# Nanobody variants against an NADPH-dependent FMN reductase-like protein

The nanobody covered a helix, the loops beside it and a small area of strand on its target, an NADPH-dependent FMN reductase-like domain-containing protein from Pseudomonadota. This surface mixed exposed proline and valine side chains with charged ones. Every complex described here was modelled, and every binding outcome was predicted from those models rather than measured.

Target sequence: MSSFKIAVIVGSTRRESINRKFAEALAKLGGDKMTFTFPRIDDLPLYNQDDEGNLAPSVVRFKSEIAAADGLLFVTPEHSRSIPAALKNAIDWGARPWGKNSWTGKIAAVTGTSGGVISTALAQQHLRQILGAQGVTLTGGEAYILFKPDLIDAQGNFTSDDTKKFLKGFLDQLAGLVGKHKN

Starting nanobody: DVQLVESGGGLVQPGGSLRLSCAASGFTFSDYEMGWFRQAPGKEREFIGAISSSGSRTWYAYSEKGRFTISRDNSKNTLYLQMNSLRPEDTAVYYCAAEREPRGTDRYEAYWGQGTLVTVSS

Numbering runs sequentially along each chain, without an antibody scheme. In the starting model, the binder's framework residues Phe37 and Trp112 lay against target Pro57 and Val60, while CDR3 met target Pro45 and Ala56 through Ser58. Each design was made from and compared with the baseline, the best sequence up to that point.

1. The CDR3 swaps A98H and E99D had a strongly negative predicted effect. Binder Ala98 had only grazed target Pro57, whereas Glu99 had rested on Pro57 and hydrogen-bonded to the side chain and backbone of target Ser58. The shorter aspartate may have missed those bonds, but the variant could not be placed reliably, and neither swap was isolated.

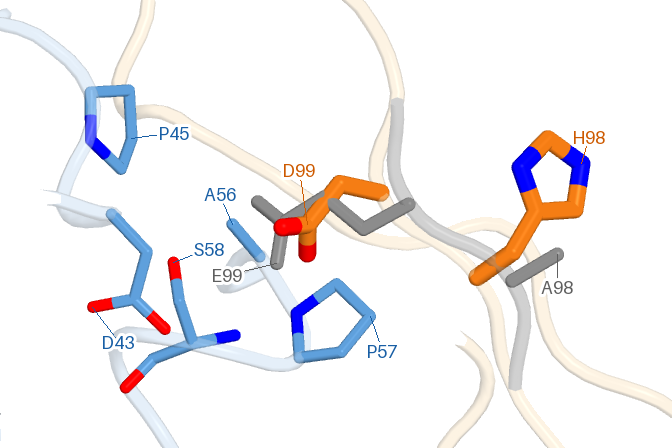
E99D and A98H laid onto the baseline pose near target Pro57 and Ser58, with old side chains gray, new ones orange and target residues blue. Dashes in these pictures mark polar contacts in a single prediction; the text counts only contacts that most of the models share.

2. With A110S alone, the nanobody was expected to be a much weaker binder. Ala110 in CDR3 had sat against target Pro57. No dependable pose emerged for the variant, but a polar hydroxyl plausibly suited that nonpolar ring less well than a plain methyl group.

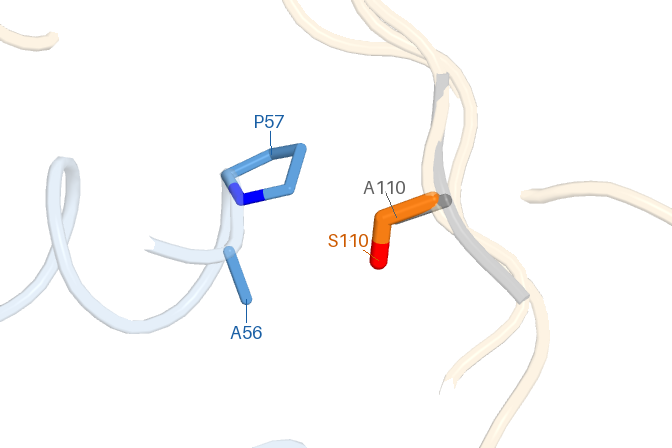
A110S overlaid on the baseline pose beside target Ala56 and Pro57.

3. Combining S54D in CDR2 with R107K and Y108S in CDR3 gave a large negative predicted effect. Of the three binder residues, only Tyr108 had made steady contact, with target Pro45 and Ala56. The variant's placement was uncertain, and the loss could not be assigned to any one swap.

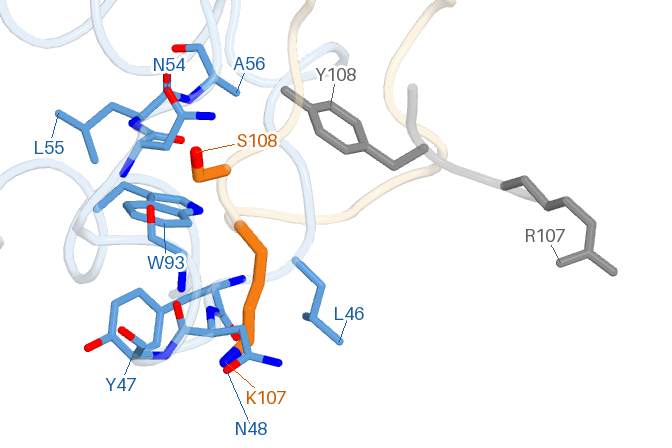
Y108S and R107K on the baseline pose, with target residues including Leu46, Asp51 and Ala56.

4. The design carrying A97L, E99D and Y111R was expected to be a far weaker binder. In CDR3, Ala97 and Glu99 had both leaned on target Pro57, which Tyr111 only brushed. Leucine might have crowded the proline, or aspartate lost the bonds to target Ser58, but there was no trustworthy pose to distinguish these possibilities.

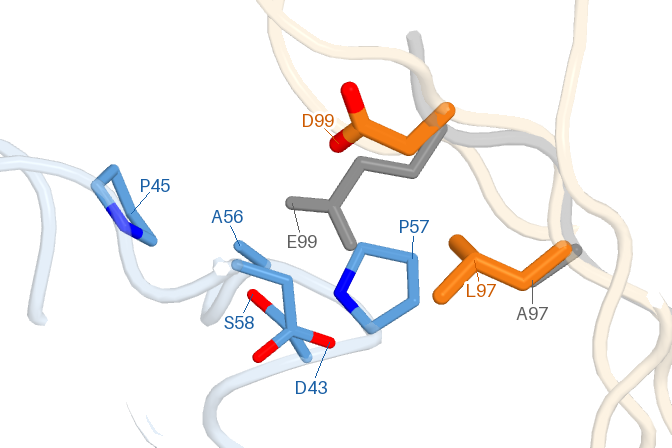
E99D and A97L superimposed on the baseline near target Pro57 and Ser58.

5. For Y108F alone, the predicted effect was sharply negative. The swap removed only the hydroxyl from the binder ring that had lain on target Pro45 and Ala56, yet it left no well-defined complex. Tyr108 had shown no hydrogen bond to the target, so its contacts did not explain the loss.

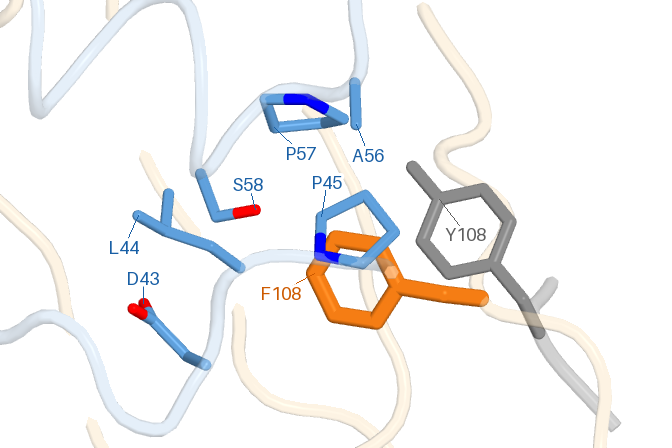
Y108F placed on the baseline pose by target Pro45 and Ala56.

6. Pairing Y108F with Y111N was also expected to give a much weaker binder. Binder Tyr111 had scarcely reached target Pro57, and the new contacts could not be established. Since Y108F had been damaging alone, this design said little about the asparagine.

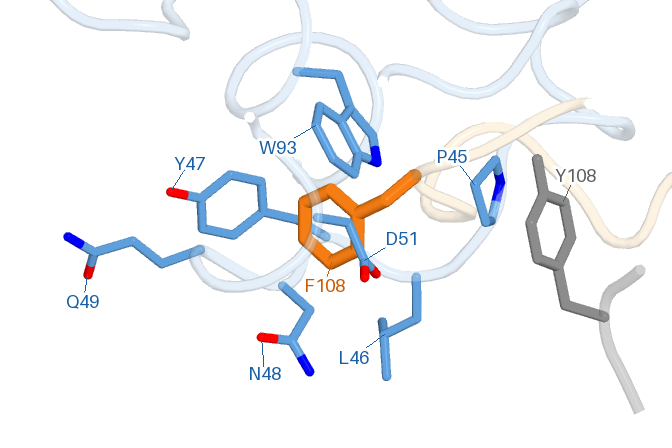
Y108F from the paired swaps, on the baseline pose with target Pro45, Leu46 and Tyr47.

7. Together, A98F, E99D and Y108F had a heavily negative predicted effect. They added bulk near target Pro57, shortened the side chain that had bonded to target Ser58, and repeated the swap of design 5. Without a reliable pose, their shares remained unknown.

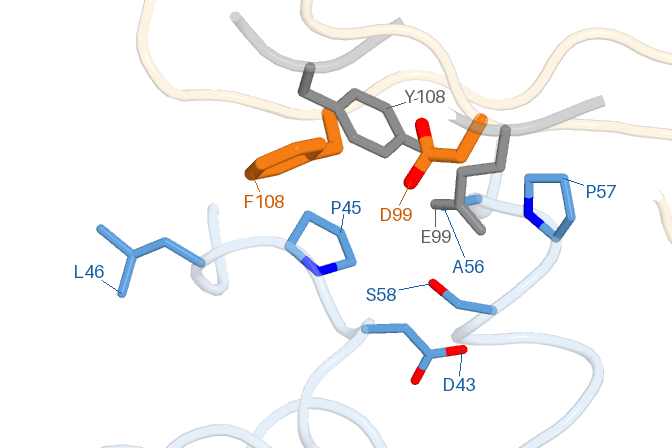
Y108F and E99D overlaid on the baseline near target Pro45, Pro57 and Ser58.

8. The single CDR1 swap E33D was expected to make a far weaker binder. Binder Glu33 had formed a salt bridge with target Arg40 while lying near the like charge of target Asp43. Aspartate kept the charge but was one carbon shorter, suggesting that reach mattered, although the variant's geometry was unresolved.

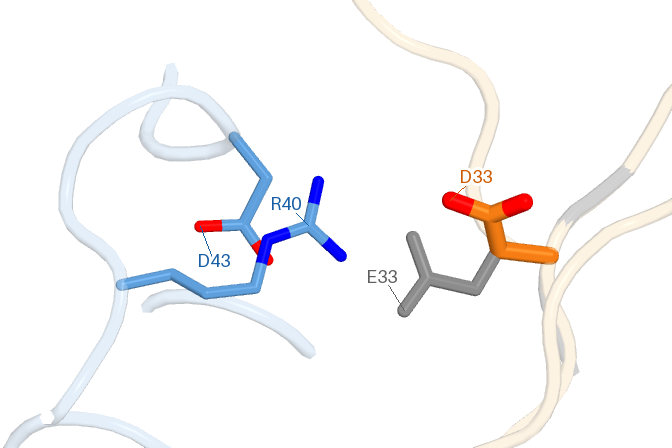
E33D on the baseline pose beside target Arg40 and Asp43.

9. The predicted effect of E33I, E101P and R107D was strongly negative. Isoleucine could not replace the binder's salt bridge to target Arg40. Binder Glu101 and Arg107 had lacked steady contacts, though a proline and a charge reversal could have disturbed CDR3. No convincing complex was available to check either idea.

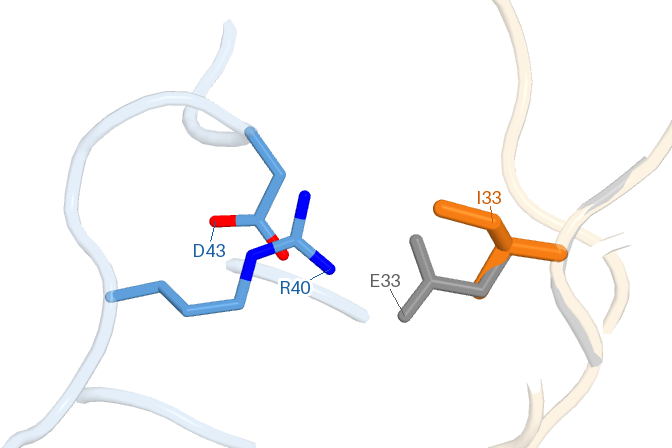
E33I superimposed on the baseline next to target Arg40 and Asp43.

10. With E33N, A98M and E99Q, a much weaker binder was expected. Neutral amides replaced two binder acids near target Asp43, which should have eased repulsion but also removed the charge that paired with target Arg40. That cost, or methionine's bulk, may have dominated; the pose itself was uncertain.

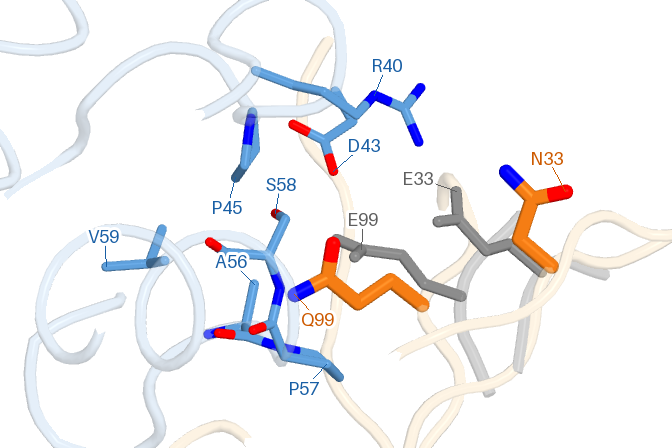
E99Q and E33N laid onto the baseline near target Arg40, Asp43 and Ser58.

11. The swaps W59R, A97M and E99M had a large negative predicted effect. Trp59 in CDR2 had rested against target Arg40, where another arginine might be repelled. The methionines added bulk by target Pro57 and gave up the carboxylate by target Ser58. Any of these could have contributed, and the variant found no clear placement.

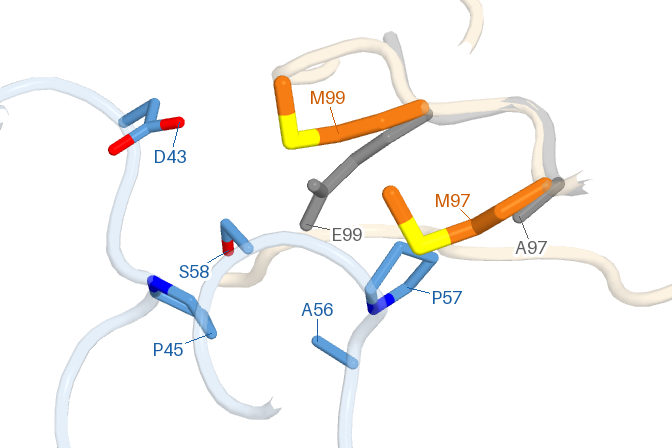
E99M and A97M on the baseline pose around target Pro57 and Ser58.

12. The design with D106T and Y108S was expected to be a much stronger binder, and it replaced the starting sequence as the baseline. Binder Ser108 kept the contact with target Pro45 but lost that with Ala56, while position 106 made no steady contact before or after. These contacts did not explain the gain. Because Y108S had also appeared in design 3, its value probably depended on the accompanying swaps, or D106T supplied the benefit.

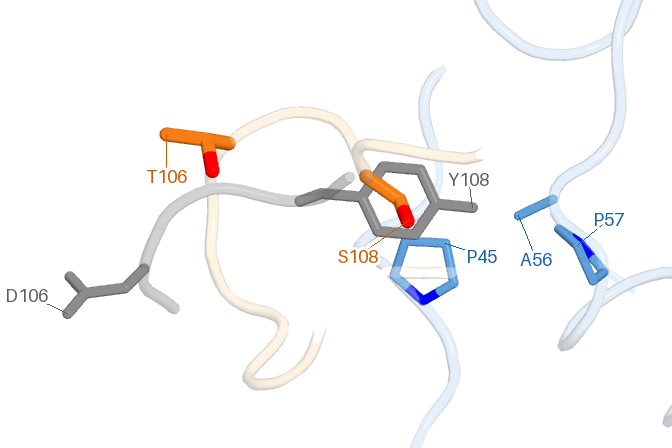
Y108S and D106T shown with target Pro45, Ala56 and Pro57.

13. Adding D31S, E101K and S108T had a positive predicted effect, and all three entered the baseline. Binder Lys101 hydrogen-bonded to the backbone of target Leu44, whereas Glu101 had had no steady partner. Thr108 stayed against target Pro45, and position 31 in CDR1 remained without lasting contact. The new bond and a positive charge near target Asp42 and Asp43 offered a plausible explanation.

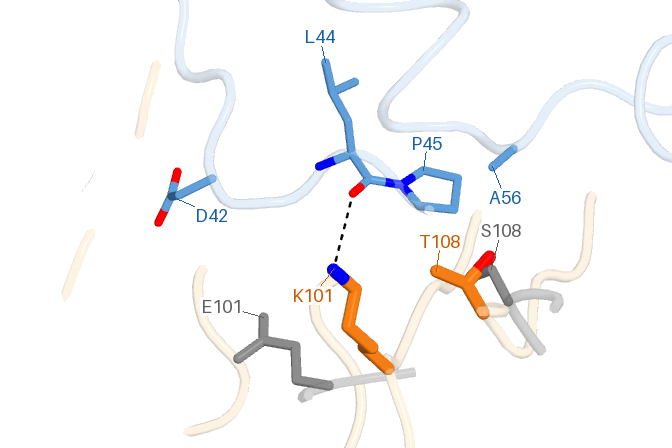
S108T and E101K shown with target Asp42, Leu44, Pro45 and Ala56.

14. K101V was expected to yield a weaker binder, so lysine stayed. Valine, short and without a side-chain hydrogen-bond donor, lost the link to target Leu44 and gained nothing steady in return. This single swap supported a contribution from binder Lys101 itself.

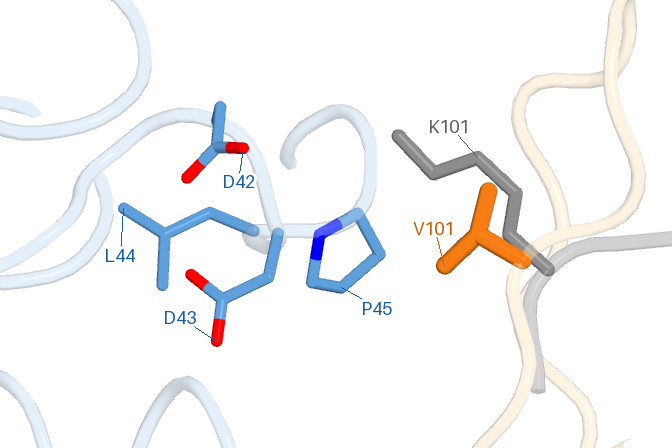
K101V beside the target loop from Asp42 to Pro45.

15. The predicted effect of T108S was positive, and this design became the baseline. Binder Thr108 had pressed against target Pro45, while serine only skimmed Pro45 and Ala56. Lighter contact was no obvious reason for a gain, but the smaller side chain may have let CDR3 settle more comfortably.

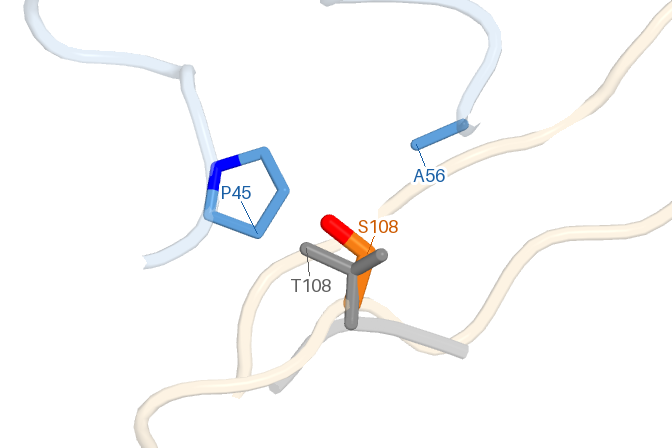
T108S next to target Pro45 and Ala56.

16. With R107S, the nanobody was expected to be a far weaker binder, and the baseline was kept. Although it had lacked a steady partner at the start, binder Arg107 now lay against target Asp51 and formed a salt bridge with it. Serine lost both interactions and merely brushed target Pro45, suggesting that this position needed length and positive charge.

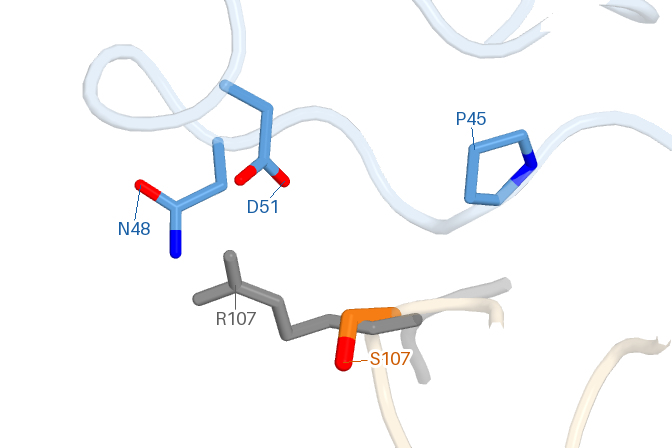
R107S shown with target Pro45, Asn48 and Asp51.

Design 15 was the best overall, carrying D31S, E101K, D106T and Y108S, and was expected to be a much stronger binder than the start. In its confidently modelled interface, binder Thr106 also lay against target Leu46, with a hydrogen bond between their backbones.

Final nanobody: DVQLVESGGGLVQPGGSLRLSCAASGFTFSSYEMGWFRQAPGKEREFIGAISSSGSRTWYAYSEKGRFTISRDNSKNTLYLQMNSLRPEDTAVYYCAAERKPRGTTRSEAYWGQGTLVTVSS

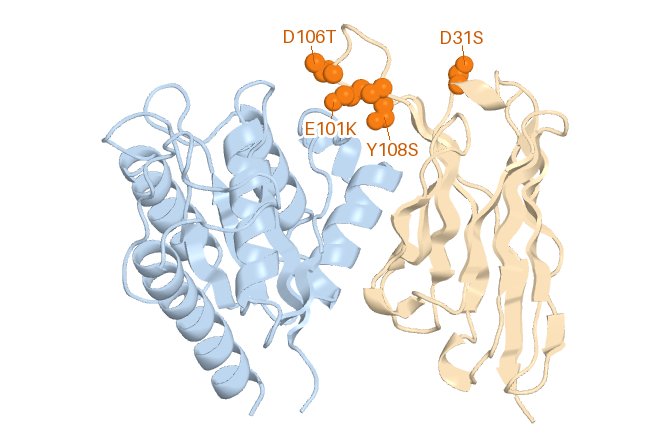
The final complex, with the target pale blue, the binder pale orange and side chains that differ from the start as orange spheres.

The predictions favored a binder that covered target Pro57 and Val60 with aromatic framework residues, Phe37 and Trp112, neither of which was varied, and kept small nonpolar side chains against the proline at 110 and probably 97. They favored glutamate at binder position 33 for target Arg40 and, on evidence from combined swaps only, at 99 for target Ser58. Along the target loop from Leu44 to Asp51, the preferred binder residues were lysine at 101, arginine at 107 and a small serine at 108, accompanied by threonine at 106. The changes to avoid were shortening or neutralizing the two glutamates, adding bulk or polarity beside target Pro57, and removing either long, positively charged side chain at 101 or 107.